# Tuning an antibody against ThiS

The target is the bacterial thiamine biosynthesis protein ThiS: MIIYLNGEEHQIEAGTSLTTLVSGLVADPRGVAIERNRIIVMKSQWDQTILADGDQLEFVQFVGGG

The starting antibody Fv, with heavy (HC) and light (LC) chains each numbered sequentially: VH: DVKLQESGGGSVKLGGSLKLSCVVSGFSISLSTLSWVRQTPEKRLELVAVIGPIFDEIYYPDNVKGRFTISRDNAENTLYLQMSSLKSEDTALYYCARIDPTLPKNTYWGQGTSVTVSS VL: DIQLTQSPASLAVSLGQRATISCRASQSLLFDGKNLLHWYQHKPGQPPKLLIKYASTLVSGVPARFSGSGSGTDFTLNIHPVEEEDTATYYCQHHSSIYMTFGGGTKLEIK

Backbone model:
Amino acid sequence: MIIYLNGEEHQIEAGTSLTTLVSGLVADPRGVAIERNRIIVMKSQWDQTILADGDQLEFVQFVGGG
Amino acid sequence: DVKLQESGGGSVKLGGSLKLSCVVSGFSISLSTLSWVRQTPEKRLELVAVIGPIFDEIYYPDNVKGRFTISRDNAENTLYLQMSSLKSEDTALYYCARIDPTLPKNTYWGQGTSVTVSS
Amino acid sequence: DIQLTQSPASLAVSLGQRATISCRASQSLLFDGKNLLHWYQHKPGQPPKLLIKYASTLVSGVPARFSGSGSGTDFTLNIHPVEEEDTATYYCQHHSSIYMTFGGGTKLEIK
Repeated sequence: MIIYLNGEEHQIEAGTSLTTLVSGLVADPRGVAIERNRIIVMKSQWDQTILADGDQLEFVQFVGGG
Repeated sequence: DVKLQESGGGSVKLGGSLKLSCVVSGFSISLSTLSWVRQTPEKRLELVAVIGPIFDEIYYPDNVKGRFTISRDNAENTLYLQMSSLKSEDTALYYCARIDPTLPKNTYWGQGTSVTVSS
Repeated sequence: DIQLTQSPASLAVSLGQRATISCRASQSLLFDGKNLLHWYQHKPGQPPKLLIKYASTLVSGVPARFSGSGSGTDFTLNIHPVEEEDTATYYCQHHSSIYMTFGGGTKLEIK
């Protein structure tokens, strides 16, 4: 299925959770925030958030001073 | 069509340097997990370097850390591997690869470029 | 760091028989309900080719005589019946986030 990562098209396995997606894309997920369809998804909700075709995801990493 | 083409391999003496290039087409490298993987003369496959999508996180195994540098040029759709302080155990066929942990079937490899380190 | 141990290092099998290749991980590869273990075929002069994803899922276009099984730390690739074109080196592969490890490889020969 197709999702959008920071505005770019990306293919993933159907039925992928946010936890699984993040684990494949980011080595250190500490300080990472994710918006799904312009709504922040709290880390406690990632396991339960199953991605849908066409989802718009924005990844933001908070690093000091930046 | 997706294509990855390595170049820059050759023979080099112990302690020497070499820069490998991988020109890609058919996908944008900016949000791809891109790797250099080598096949040793003993037919082992070894990760040499990887650069992650999104945040450009970089990983090197201990046996190349401090000697090799992976980088990408998004404008040229080109991945690089700068190798220095080359050792005999660096002799291998070097592959450029897109290995997608989120969709394993979307794995693409180049044909490889050969590096020989001789005394 | 996860170690992948393949056995045997080489295997000679008669045409039409079964080849069995083992991969053992130093710790469980189960993550979010999936075994993050894949199988590759590597023939001389060609790039590696993905055969099996997530321990047991056959990749589209790969012949049905290839199959994978196992979970956690112990995994098996089976080829039955073995064909002439199956002469290759086979690798198990694990990914952890963006980085990956390969097993030591198993060379399959048709005798």

Every structure and binding outcome here is a computed prediction, not a measurement.

## HC S30R + LC K53E

What is the predicted effect on binding? Improvement. In CDR-H1, HC R30 replaces serine's hydrogen bond to target E8 with packing and a salt bridge. The framework substitution LC K53E trades a salt bridge with target E13 for neighboring negative charges, so arginine seems the likelier source of the gain. Both carry forward into the current lead.

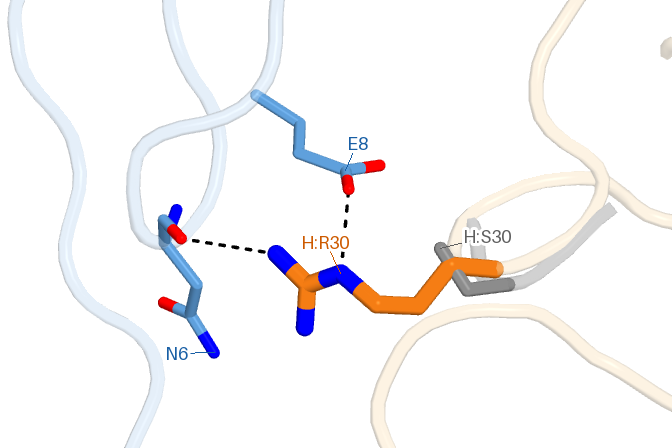
HC S30R beside target N6 and E8, with the old side chain gray, the new one orange and target residues blue. Dashes in these pictures mark polar contacts in a single prediction; the discussion ignores those that don't recur across predictions.

## HC L103F + HC N106D

Is this CDR-H3 pair likely to gain or lose affinity? Likely to lose a great deal. HC F103 keeps leucine's contacts with target I12 and E13 but swaps Q11 for T16. HC D106 gives up a faint touch on target Q11, and nearby HC T102 loses its hydrogen bond to target H10. The loop appears to sit less well.

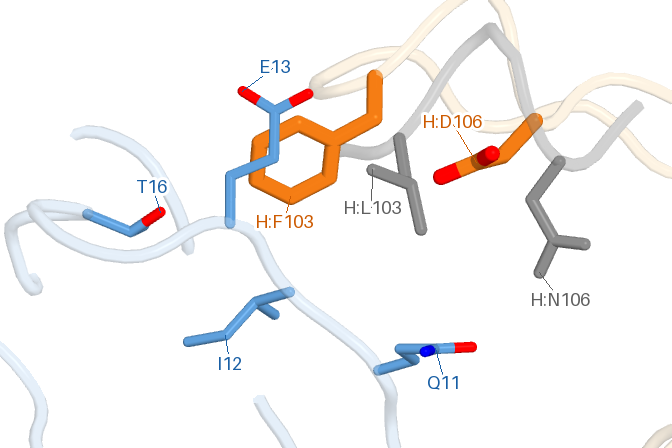
HC L103F + HC N106D near target Q11, I12, E13 and T16.

## HC P53M + HC F55S

Do these CDR-H2 substitutions change the binder's hold? Yes, the model has it loosening. HC M53 meets target L25 as proline did. However, the HC F55 ring covered target V26, V32, F59, V60 and Q61, while serine only hydrogen-bonds to Q61. Uncovering that largely hydrophobic patch is the probable cost.

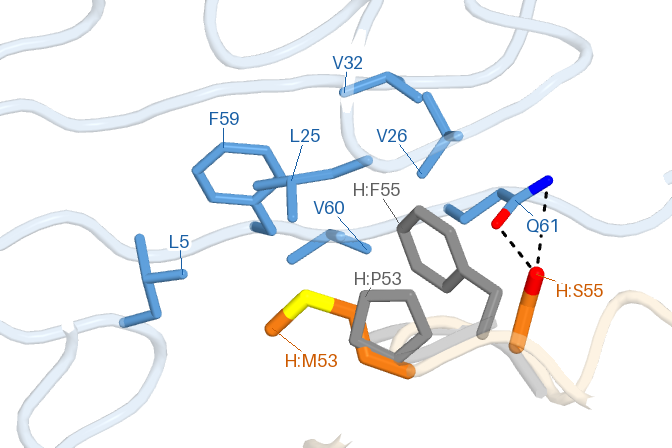
HC P53M + HC F55S with target L25, V26, V32, F59 and Q61.

## HC F55I + HC L103F + HC N106D

True or false: is this variant predicted to bind less well than the current lead? True, by a wide margin. HC I55 is hydrophobic but reaches only target V26 and Q61. HC F103 and HC D106 again lose touch with target Q11. That pair already fared badly, so isoleucine's share is unclear.

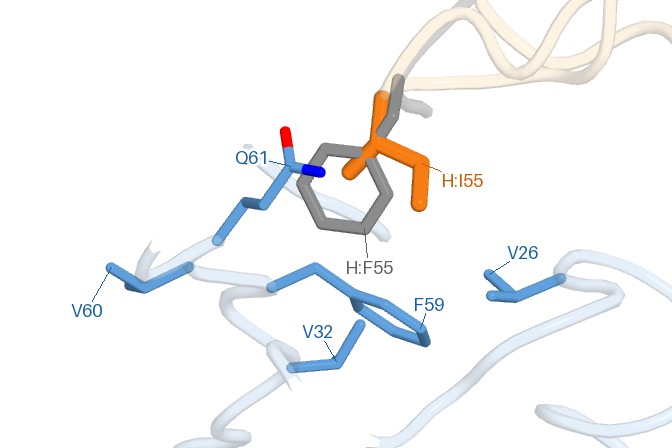
HC F55I facing target V26, V32, F59, V60 and Q61.

## HC R30Y + HC T102A + LC F31W

What is the forecast for binding? Decline, and a steep one. Tyrosine cannot form the salt bridge to target E8, alanine lacks the hydroxyl for target H10, and tryptophan enlarges the CDR-L1 ring against target S23. The model finds no trustworthy pose, so these explanations remain guesses.

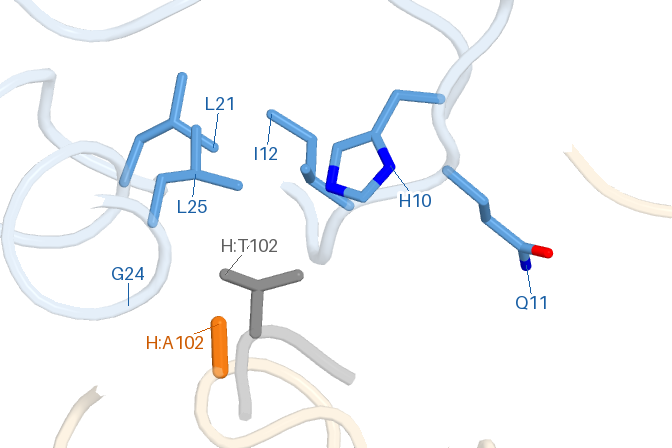
HC T102A with target H10, L21, G24 and L25.

## HC T102F + HC L103V

Should we expect affinity to rise or fall? Probably neither. HC F102 replaces the hydrogen bond to target H10 with packing and adds target L21, while the shorter HC V103 loses its hold on target Q11, I12 and E13. The changes may cancel, and the current lead stays.

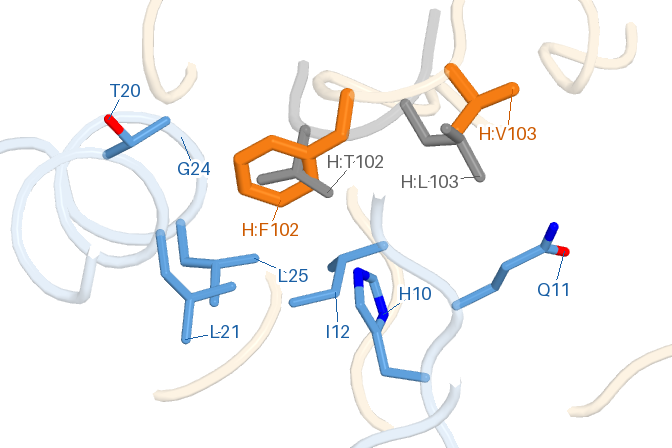
HC T102F + HC L103V near target H10, Q11, I12, L21 and L25.

## HC R30M + LC S97Y

Does swapping these in alter the grip? Yes, it is predicted to weaken sharply. Methionine removes the charge facing target E8. In CDR-L3, little LC S97 hydrogen-bonded to the target backbone at S23, V26 and A27, where tyrosine may not fit. Without a reliable pose, neither explanation can be checked.

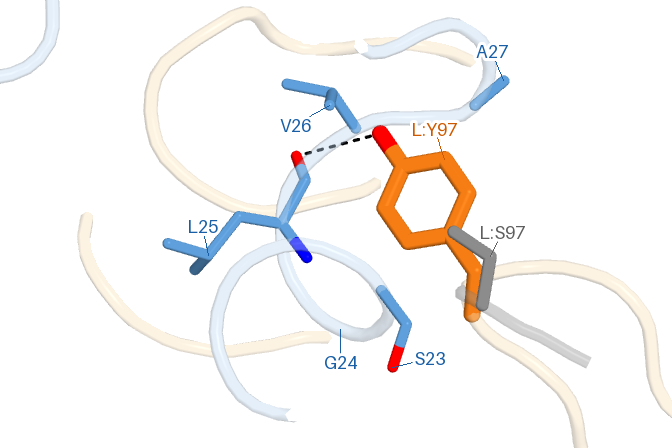
LC S97Y beside target S23 through A27.

## HC D100S + HC L103F + LC E53K

True or false: does modeled binding fall below the current lead's? False, it improves. LC K53 restores the salt bridge to target E13, and HC S100 removes an acid that only grazed target H10 and Q11. Shedding negative charge plausibly suits this acidic stretch.

HC F103 now keeps all of leucine's partners, and HC N106 hydrogen-bonds to target Q11, casting suspicion on HC N106D in the earlier losses. All three substitutions carry forward.

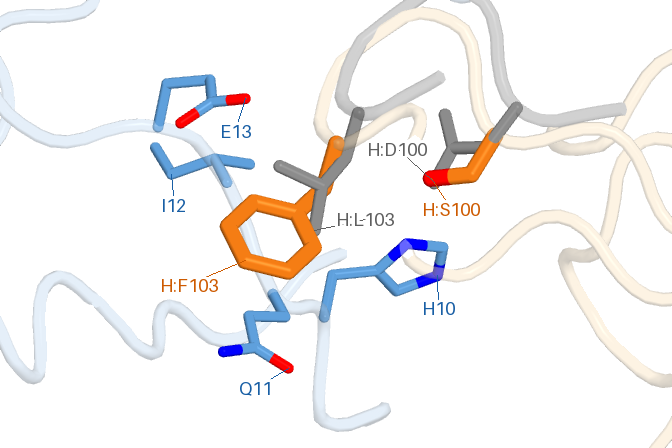
HC D100S + HC L103F along target H10 through E13.

## HC T33L + HC T102N

Which word sums up the computed change in binding? Improvement. HC N102 keeps threonine's packing on target I12 and L21 and its backbone bond to E13, gives up L25, and adds a hydrogen bond to the L21 backbone. In CDR-H1, HC L33 brushes target G24 and L25, where threonine had no steady contact. HC P101 and LC I98 also settle onto target L25. Either substitution could be responsible, and both join the current lead.

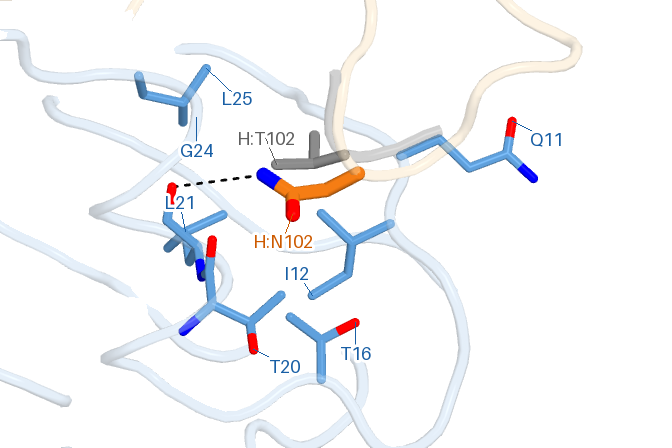
HC T102N among target I12, T20, L21, G24 and L25.

## HC N102T + HC F103N + HC N106D

Is a gain or a loss of affinity more likely? A large loss. HC T102 forfeits the bond to the target L21 backbone, HC N103 no longer packs against target E13, and HC D106 merely skims target Q11 instead of hydrogen-bonding. CDR-H3 seems to loosen along its length.

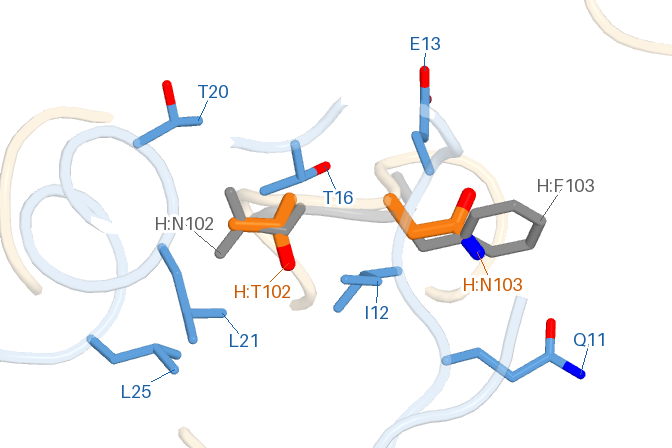
HC N102T + HC F103N with target Q11, I12, E13 and L21.

## HC F55M + HC F103Y + LC I98G

Would this variant hold the target any differently? Yes, less tightly in the prediction. HC M55 retains only target V32 and Q61, and LC G98 abandons isoleucine's packing on target L25, V26 and A27. HC Y103 keeps the ring contacts and adds a hydrogen bond to target Q11, apparently too little to compensate.

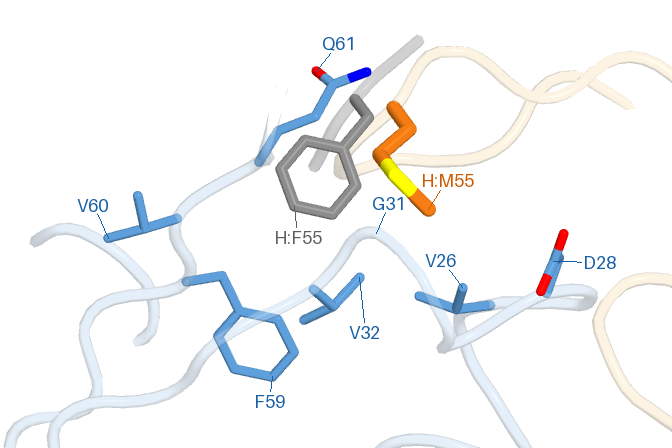
HC F55M against target V26, V32, F59, V60 and Q61.

## HC L31F + LC D32H

True or false: should we expect weaker binding than the current lead's? True. HC F31 keeps leucine's contact with target E8 and backbone bond to H10 but loses N6. In CDR-L1, LC H32 trades aspartate's hydrogen bonds to target S17 and T20 for packing on T19. Those hydroxyls may prefer a compact acceptor.

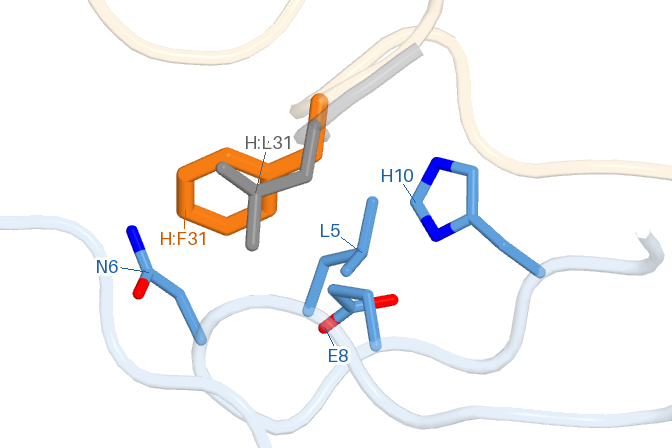
HC L31F beside target L5, N6, E8 and H10.

## HC L31N + HC F55I

How does predicted binding respond? Decline, and a large one. HC N31 only grazes the target around N6, E8 and H10, and neighboring HC R30 loses its salt bridge. HC I55 keeps just target V32 and Q61. Weakening both sites together could explain the size of the drop.

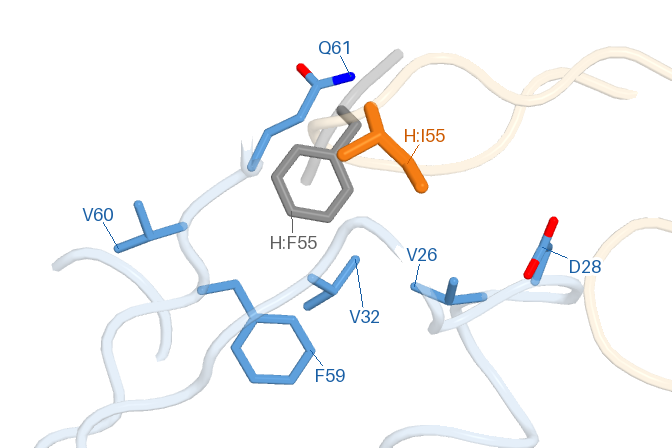
HC F55I with target V26, V32, F59, V60 and Q61.

## HC L31R + HC N106Y + LC Y54V

Is affinity likely to go up or down? Likely down. HC R31 preserves leucine's contacts, but HC Y106 exchanges the hydrogen bond to target Q11 for packing on Q11 and I12. In CDR-L2, LC V54 loses tyrosine's contact with target E13. HC E57 also loses its bond to the target D28 backbone, leaving several possible causes.

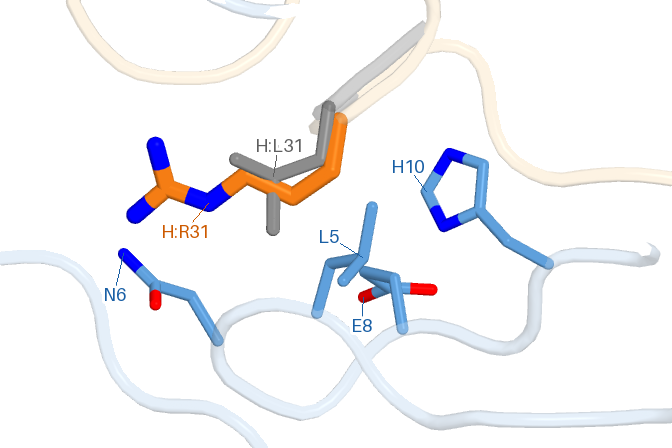
HC L31R near target L5, N6, E8 and H10.

## HC F55I + HC N106D

With this pair swapped in, does the hold change? Yes, the modeled hold is far weaker. HC I55 misses target F59 and V60, and HC D106 touches target Q11 without the hydrogen bond. Every variant containing either substitution fares much worse, though neither is tried alone.

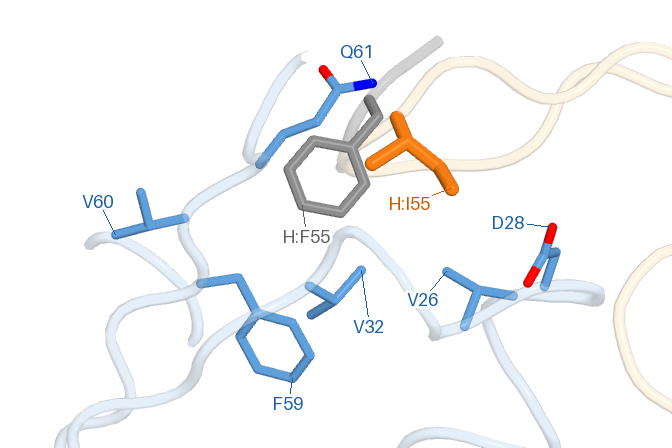
HC F55I beside target V26, D28, V32, F59, V60 and Q61.

## What ThiS wants from a binder

The best design carries HC S30R + HC T33L + HC D100S + HC T102N + HC L103F, with the LC back at its starting sequence. It is predicted to bind far better than the start, with a confidently modeled interface.

Its sequence is: VH: DVKLQESGGGSVKLGGSLKLSCVVSGFSIRLSLLSWVRQTPEKRLELVAVIGPIFDEIYYPDNVKGRFTISRDNAENTLYLQMSSLKSEDTALYYCARISPNFPKNTYWGQGTSVTVSS VL: DIQLTQSPASLAVSLGQRATISCRASQSLLFDGKNLLHWYQHKPGQPPKLLIKYASTLVSGVPARFSGSGSGTDFTLNIHPVEEEDTATYYCQHHSSIYMTFGGGTKLEIK

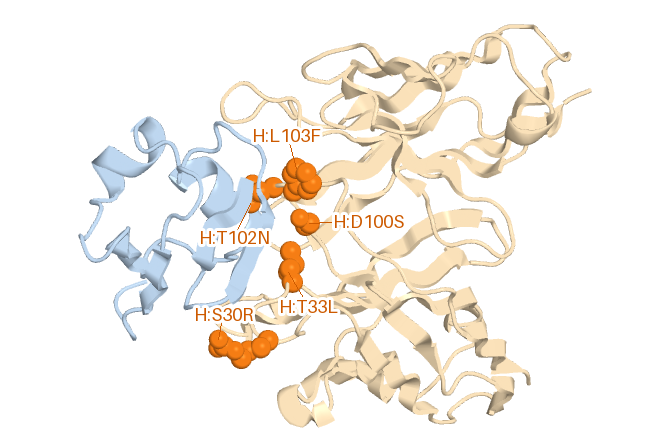
The final complex, with the target pale blue, the binder pale orange and side chains that differ from the start as orange spheres.

Since substitutions always come in groups, individual preferences are inferences. The predictions favor phenylalanine at HC 55, covering the target's V26, V32 and F59 patch, and hydrophobic packing from HC P101 and LC I98 around target L25. They favor positive charges opposite target acids, with HC R30 at E8 and LC K53 at E13, and keeping leucine at HC 31.

In CDR-H3, the favored combination is HC N102 bonding to the target backbone, HC F103 lying along target Q11 to E13, and neutral HC N106 bonding to target Q11. Compact, polar LC D32 and LC S97 suit the target helix around T20 and S23.

The predictions argue against aspartate at HC 106, replacing the ring at HC 55 with a nonaromatic side chain and, more tentatively, adding bulk at LC 97.